# Editing an antibody Fv against a molybdopterin synthase sulfur carrier subunit

The target was the molybdopterin synthase sulfur carrier subunit from an Omnitrophica bacterium.

Target sequence: MMKTIRIQYFARLREDRGQSEEEWSTDCRSVKELYAQLQAAHGLSLAPASVRPAVNGAYTTWETELNDRDEVVFIPPVAGG

Starting Fv, with each chain numbered sequentially: VH: QVQLVQSGAELKKPGSSVKVSCKASGYTGTEYSINWVKQAPGQGLEWIGRILVEIGLTHYNQDFKDKATLTVDKSTNTAYMELSSLRSEDTAVYYCARNDPTGMLDWGQGTLVTVSS VL: DIQMTQSPSTLSASVGDRVTITCKASENVQSYLSWYQQKPGKAPKLLIYGASSLHTGVPSRFSGSGSGTDFTLTISSLQPDDFATYYCGQGKRIPVTFGQGTKVEVK

All structures and effects on binding described here were computed, not measured.

## 1. VH Arg50, VH Glu54 and VL Tyr32

The first mutant changed VH arginine 50 to leucine, VH glutamate 54 to glycine and VL tyrosine 32 to arginine. Arg50 had hydrogen-bonded to the target's Asn56 backbone and rested against Gly57, while the other two only grazed the target. Predicted binding was sharply reduced, and no reliable pose emerged. Leucine's side chain cannot donate that hydrogen bond, a plausible cause, though any of the edits could have contributed.

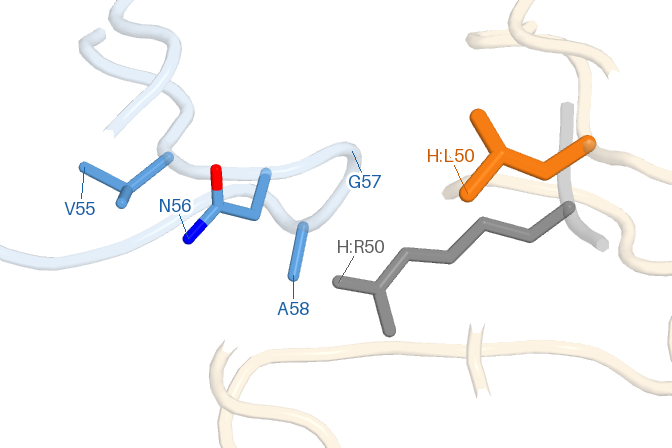
VH arginine 50 to leucine near target Val55, Asn56, Gly57 and Ala58, with the old side chain gray, the new one orange and the target blue. Here and below, any dashes link polar atoms that lie close in one sampled model; only those that persist from model to model count as bonds in the text.

## 2. VH Asp100

VH aspartate 100, at the fringe of target Tyr59, was changed to leucine. Predicted binding was essentially unchanged, so the starting design stayed. Leucine made no lasting contact, suggesting that this position contributed little.

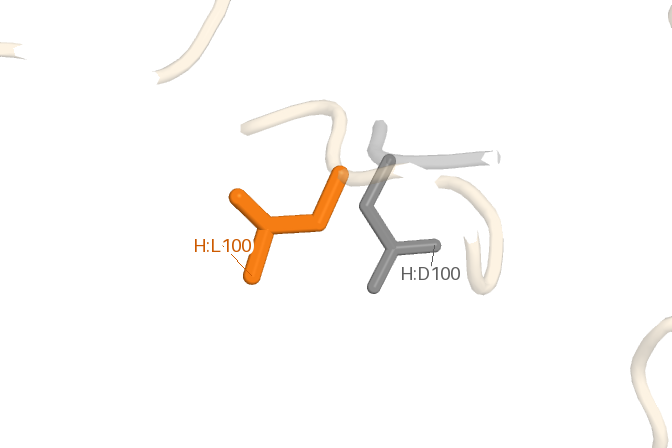
VH aspartate 100 to leucine, with no target residue near enough to draw.

## 3. VH Glu31, VH Asp100 and VL Ile94

This mutant combined VH glutamate 31 to serine, VH aspartate 100 to glutamate and VL isoleucine 94 to valine. On the target, Glu31 had formed a salt bridge with Arg52 and packed against Tyr59, Asp100 had brushed Tyr59, and Ile94 had leaned on Asn56.

The set was computed to be unfavorable and was dropped. Ser31 kept the Tyr59 contact but offered Arg52 only a hydrogen bond, while Glu100 and Val94 behaved like their predecessors. Losing the charge pair may have mattered, although packing on target Gln8 and Asn67 also disappeared.

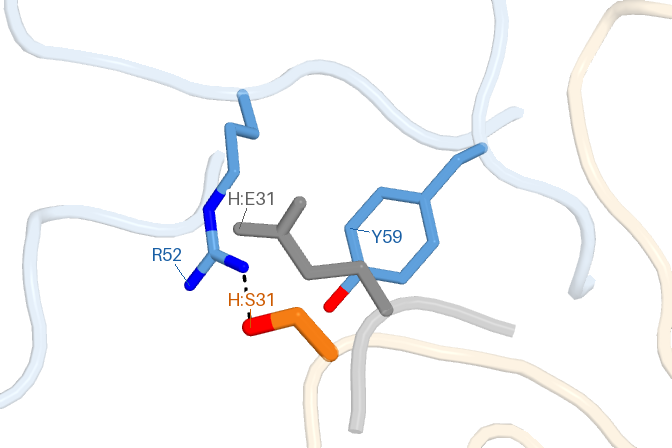
VH glutamate 31 to serine beside target Arg52 and Tyr59.

## 4. VH Tyr32, Ser33 and Pro101

The VH edits were tyrosine 32 to phenylalanine, serine 33 to aspartate and proline 101 to glutamate. Tyr32 had skimmed target Tyr59, Ser33 had hydrogen-bonded to the Gly57 backbone, and Pro101 had sat against Tyr59 and Thr60. The modelled interface deteriorated badly, leaving no dependable placement. A carboxylate at 33 could be repelled by a backbone carbonyl, but that edit was not tested alone.

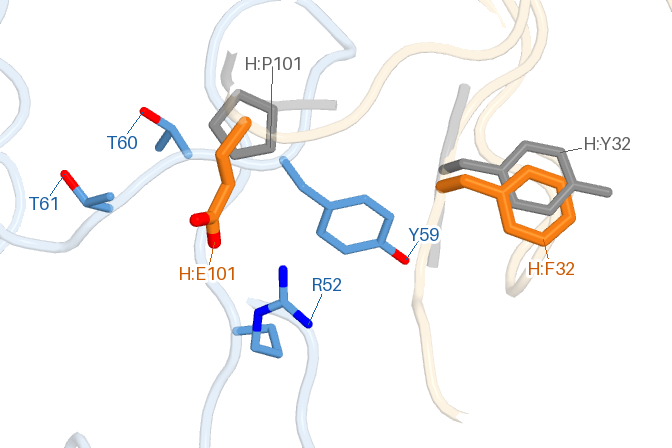
VH proline 101 to glutamate and tyrosine 32 to phenylalanine, with target Arg52, Tyr59, Thr60 and Thr61.

## 5. VH Tyr32

VH tyrosine 32, only lightly in touch with target Tyr59, was changed to histidine. The edit was computed to be roughly neutral and was not kept. Histidine made the same glancing contact, so the smaller ring apparently served just as well.

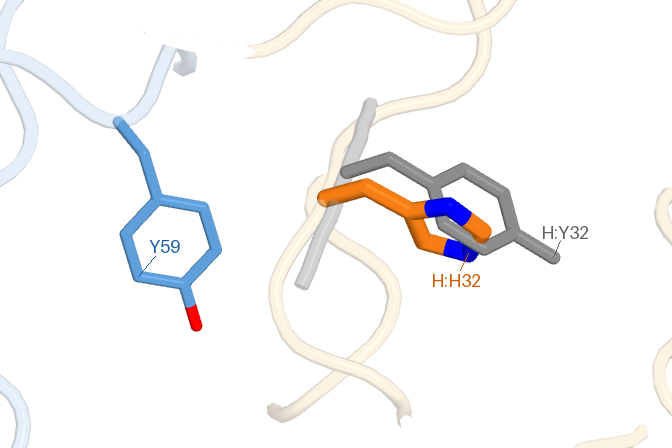
VH tyrosine 32 to histidine beside target Tyr59.

## 6. VL Lys92

Next came VL lysine 92 to valine, in CDR-L3, where lysine had packed against and hydrogen-bonded to target Asn67. This was predicted to strengthen binding, and the mutant became the best design so far.

The Asn67 contacts gave way to a hydrogen bond from the Val92 backbone to target Asn56, and VH Leu52 gained packing on target Ala54. Since the new bond used the main chain, valine probably helped indirectly, by letting the loop settle differently.

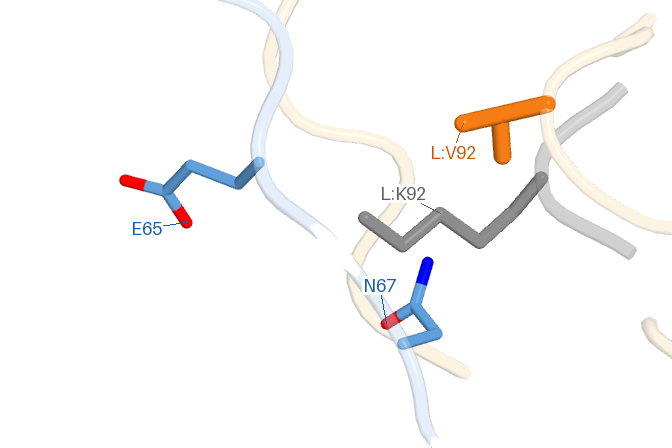
VL lysine 92 to valine near target Glu65 and Asn67.

## 7. VH Pro101

VH proline 101 to glutamate was now tried alone, at the CDR-H3 position that lay against target Tyr59 and Thr60. Predicted binding improved, and the edit was carried forward.

Glutamate preserved both contacts and added a salt bridge to target Arg52. Its two methylene groups could pack while its charged tip reached the arginine, which likely explains the gain. In hindsight, this points to the other edits in mutant 4, though that mutant also lacked VL Val92.

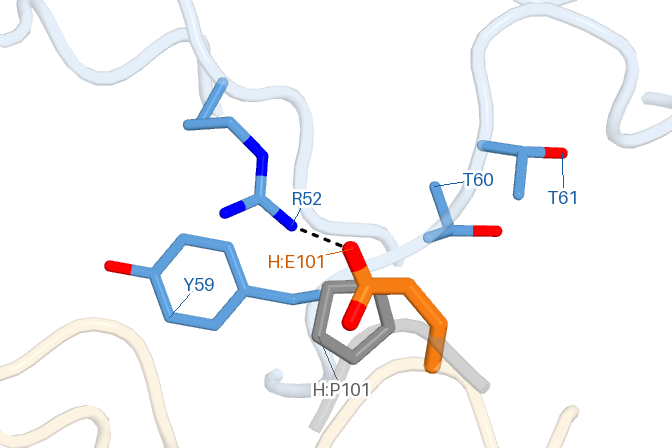
VH proline 101 to glutamate with target Arg52, Tyr59, Thr60 and Thr61.

## 8. VH Ile34 and VL Tyr32

This mutant paired VH isoleucine 34 to methionine with VL tyrosine 32 to serine. Ile34 had no persistent target contact, and Tyr32 had just brushed target Thr64 and Glu65. The pair was computed to be favorable, and both were kept. Neither new residue engaged the target steadily, and VH Glu31 lost its packing on target Arg52, so the contacts do not explain the gain.

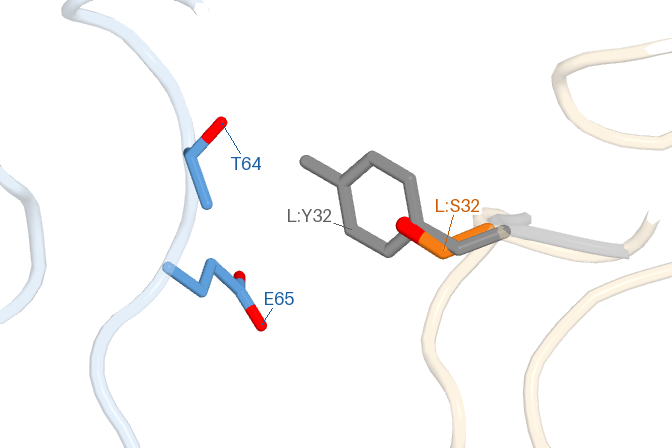
VL tyrosine 32 to serine near target Thr64 and Glu65.

## 9. VH Ser33 and Arg50

VH serine 33 to glycine was combined with VH arginine 50 to lysine. Both old residues had hydrogen-bonded to the target backbone, Ser33 at Gly57 and Arg50 at Asn56 and Gly57, with Arg50 also packing on Gly57 and Ala58. The edits were predicted to weaken binding greatly, and the Fv could not be placed with confidence. Glycine has no hydroxyl and lysine has fewer donors than arginine, so together they may have loosened the hold on this loop.

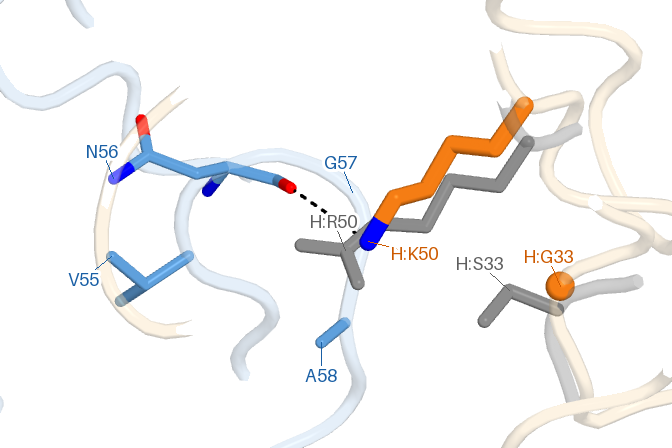
VH arginine 50 to lysine and serine 33 to glycine, with target Val55, Asn56, Gly57 and Ala58.

## 10. VL Ile94

VL isoleucine 94, which rested on target Asn56, was changed to tryptophan. Predicted binding fell steeply, with no credible pose. The indole ring was probably too large for the space beside Asn56.

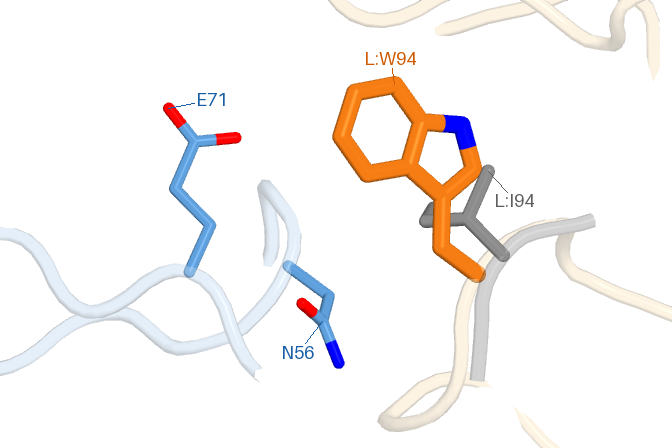
VL isoleucine 94 to tryptophan near target Asn56 and Glu71.

## 11. VH Arg50, Leu57 and Asn99

The VH edits were arginine 50 to lysine, leucine 57 to alanine and asparagine 99 to aspartate. Arg50 had held the target's Asn56 to Ala58 stretch, Leu57 had packed on Gln8, and Asn99 had grazed Ala58. The modelled interface improved, and this became the best design so far.

Lys50 retained the Asn56 backbone bond and Gly57 packing, Ala57 lay against target Phe10 and Val73, and Asp99 had no stable contact. VH Glu54 gained a salt bridge to target Arg52 and a hydrogen bond to Tyr59, and the VH Thr58 backbone bonded to target Arg6. Meanwhile, VH Glu101 lost its salt bridge, and VH Leu52 left target Ala54 and Gly57.

The small alanine may have let CDR-H2 move closer, though the edits share the credit. Lysine was acceptable here, which casts suspicion on Gly33 in mutant 9.

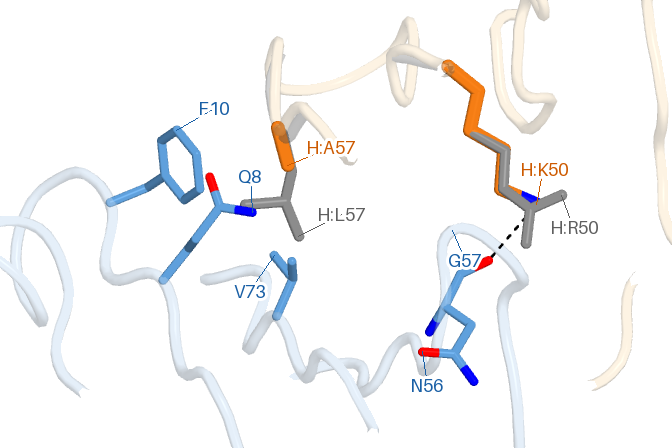
VH arginine 50 to lysine and leucine 57 to alanine, with the old binder laid onto the new pose beside target Gln8, Phe10, Asn56, Gly57 and Val73.

## 12. VH Thr30, Glu31 and Leu52

This mutant changed VH threonine 30 to arginine, glutamate 31 to leucine and leucine 52 to phenylalanine. All had touched target Tyr59, Thr30 only faintly, and Glu31 had also paired with Arg52. The combination was computed to be strongly unfavorable and gave no trustworthy complex. Removing an acid and adding a base near target Arg52 may have been costly, as may the extra bulk at VH 52.

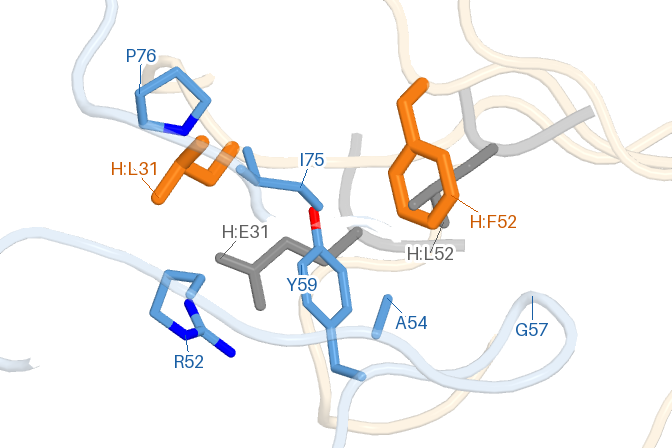
VH leucine 52 to phenylalanine and glutamate 31 to leucine, with target Arg52, Ala54, Gly57, Tyr59, Ile75 and Pro76.

## 13. VH Lys50

VH lysine 50 to threonine replaced the residue that bonded to the target's Asn56 backbone and packed on Gly57. Predicted binding was greatly reduced.

Threonine still touched Gly57 but lost the hydrogen bond, probably for lack of reach. The bonds from VH Glu54 to target Arg52 and Tyr59, and from VH Thr58 to Arg6, also vanished. New packing on target Ala54, Val73 and Val78 evidently did not compensate.

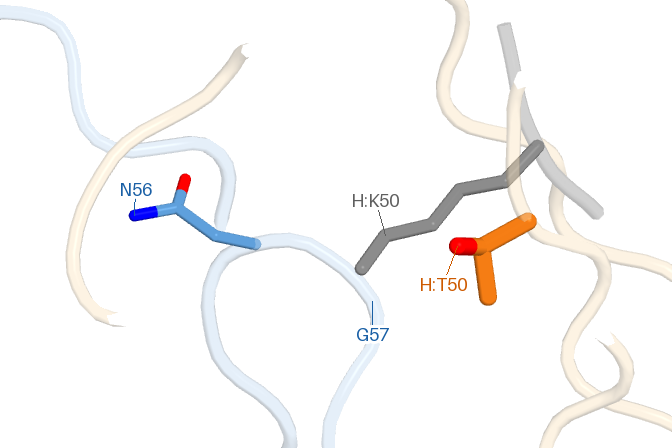
VH lysine 50 to threonine beside target Asn56 and Gly57.

## 14. VH Glu31, Ile55 and Thr58

Here VH glutamate 31 went to glutamine, isoleucine 55 to tryptophan and threonine 58 to histidine. On the target, Glu31 had engaged Arg52 and Tyr59, Ile55 had packed on Phe10 and Ile75, and the Thr58 backbone had bonded to Arg6 and Gln8. The modelled interface deteriorated severely.

Trp55 added contacts with target Ala11 and Pro76, and His58 added a hydrogen bond to Arg6. However, Gln31 met Arg52 without a charge, and VH Glu54 lost its salt bridge too. Losing both charge pairs plausibly outweighed the additions, though no edit was isolated.

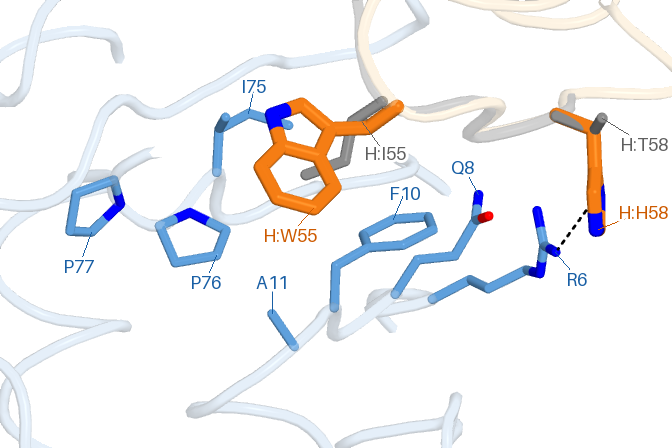
VH isoleucine 55 to tryptophan and threonine 58 to histidine, with target Arg6, Gln8, Phe10, Ala11, Ile75, Pro76 and Pro77.

## 15. VH His59

VH histidine 59 was changed to valine. Histidine had packed on target Asn56, Gly57 and Glu71, hydrogen-bonding to Glu71 and the Gly57 backbone. The edit was predicted to weaken binding substantially.

Valine still touched Asn56 and Glu71 but made neither bond. The VH Glu54 salt bridge and VL Val92 backbone bond went as well, suggesting that the polar ring helped position the wider interface.

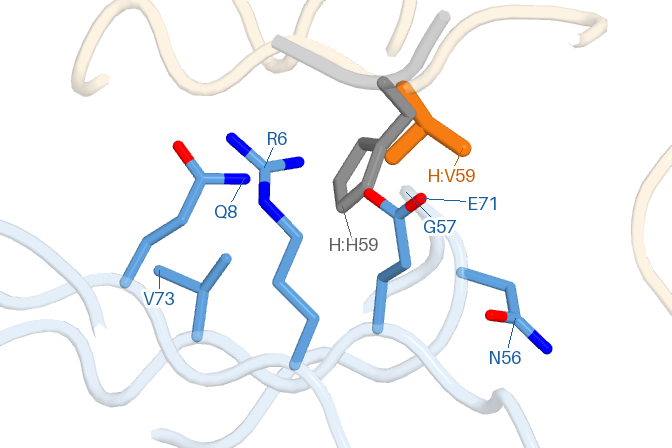
VH histidine 59 to valine among target Arg6, Gln8, Asn56, Gly57, Glu71 and Val73.

## 16. VH Ala57

VH alanine 57 to leucine restored the starting residue where alanine had nestled against target Phe10 and Val73. Predicted binding was drastically reduced, and no convincing pose remained. Leucine had fitted the earlier arrangement but probably had no room in this one. That supports a role for alanine in mutant 11, at least alongside its companion edits.

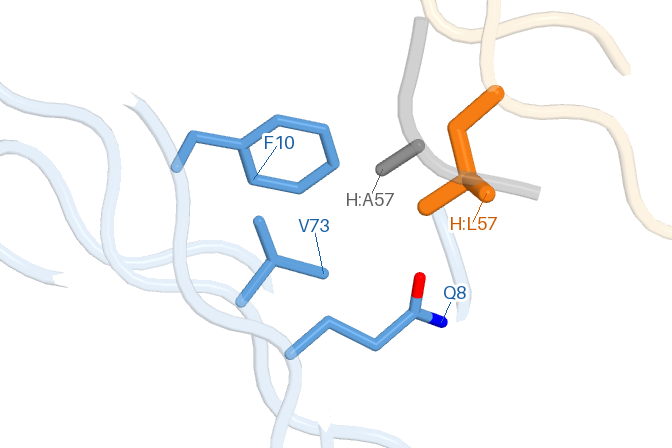
VH alanine 57 to leucine near target Gln8, Phe10 and Val73.

## 17. VH Lys50

VH lysine 50, the contact with target Asn56 and Gly57, was changed to tyrosine. This was computed to be highly unfavorable, and the docking became uncertain. Tyrosine can donate a hydrogen bond, but its rigid, uncharged ring presumably could not substitute for the flexible basic chain of lysine or arginine.

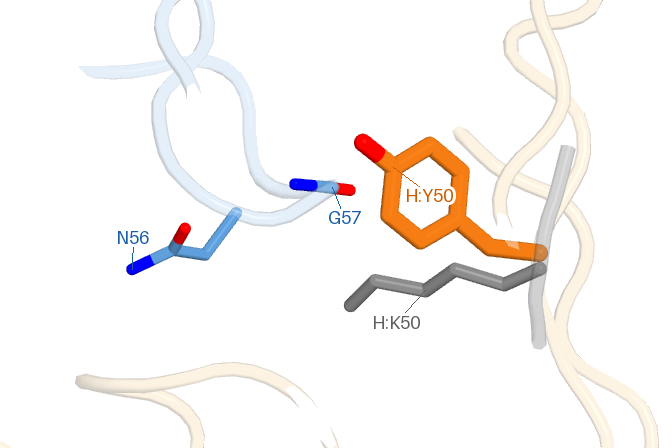
VH lysine 50 to tyrosine beside target Asn56 and Gly57.

## 18. VH Thr58

VH threonine 58, whose backbone bonded to target Arg6 and Gln8, was changed to asparagine. Predicted binding was about the same, and threonine stayed. Asparagine kept both bonds, as one might expect of contacts made through the main chain.

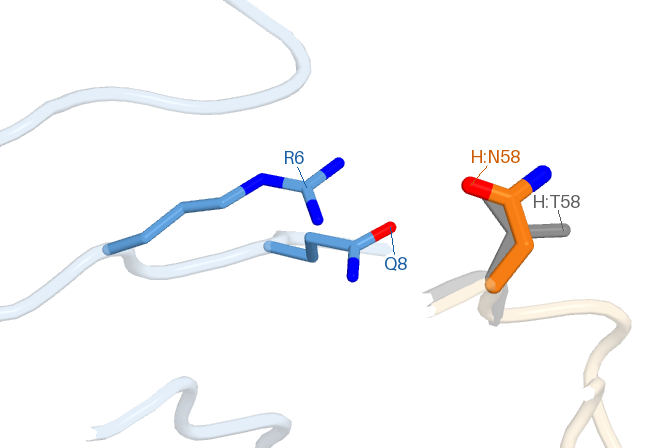
VH threonine 58 to asparagine beside target Arg6 and Gln8.

## The best design and what the target wants

Mutant 11 was the best overall, with a confidently modelled interface and predicted binding far better than at the start. It carried VH Met34, Lys50, Ala57, Asp99 and Glu101, plus VL Ser32 and Val92.

Final sequence: VH: QVQLVQSGAELKKPGSSVKVSCKASGYTGTEYSMNWVKQAPGQGLEWIGKILVEIGATHYNQDFKDKATLTVDKSTNTAYMELSSLRSEDTAVYYCARDDETGMLDWGQGTLVTVSS VL: DIQMTQSPSTLSASVGDRVTITCKASENVQSSLSWYQQKPGKAPKLLIYGASSLHTGVPSRFSGSGSGTDFTLTISSLQPDDFATYYCGQGVRIPVTFGQGTKVEVK

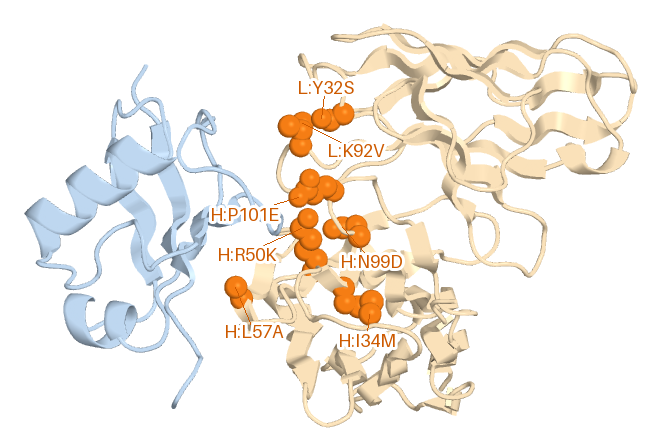
The whole final complex, with the target pale blue, the binder pale orange and side chains that differ from the start as orange spheres.

The predictions favored polar partners for the target's Asn56 and Gly57 loop: a long basic side chain at VH 50, histidine at VH 59 and probably serine at VH 33. VL Val92 added a backbone bond, and VL Ile94 supplied compact packing.

They also favored acids near target Arg52, ultimately VH Glu31 and Glu54. Every mutant that removed the charge at VH 31 fared worse, though each had other edits. VH Glu101 helped when introduced but later lost its salt bridge.

Aliphatic residues covered the nonpolar surface, with VH Leu52 on target Tyr59, VH Ile55 on Phe10 and Ile75, and the small VH Ala57 on Phe10 and Val73. VH 58 bonded to target Arg6 and Gln8 through its backbone and accepted asparagine, while VH 32 and 100 tolerated the single edits tried.

The predictions argued against threonine or tyrosine at VH 50, valine at VH 59, tryptophan at VL 94, and leucine at VH 57 once the pose had shifted. Extra contacts elsewhere did not rescue mutants that gave up key hydrogen bonds and charge pairs.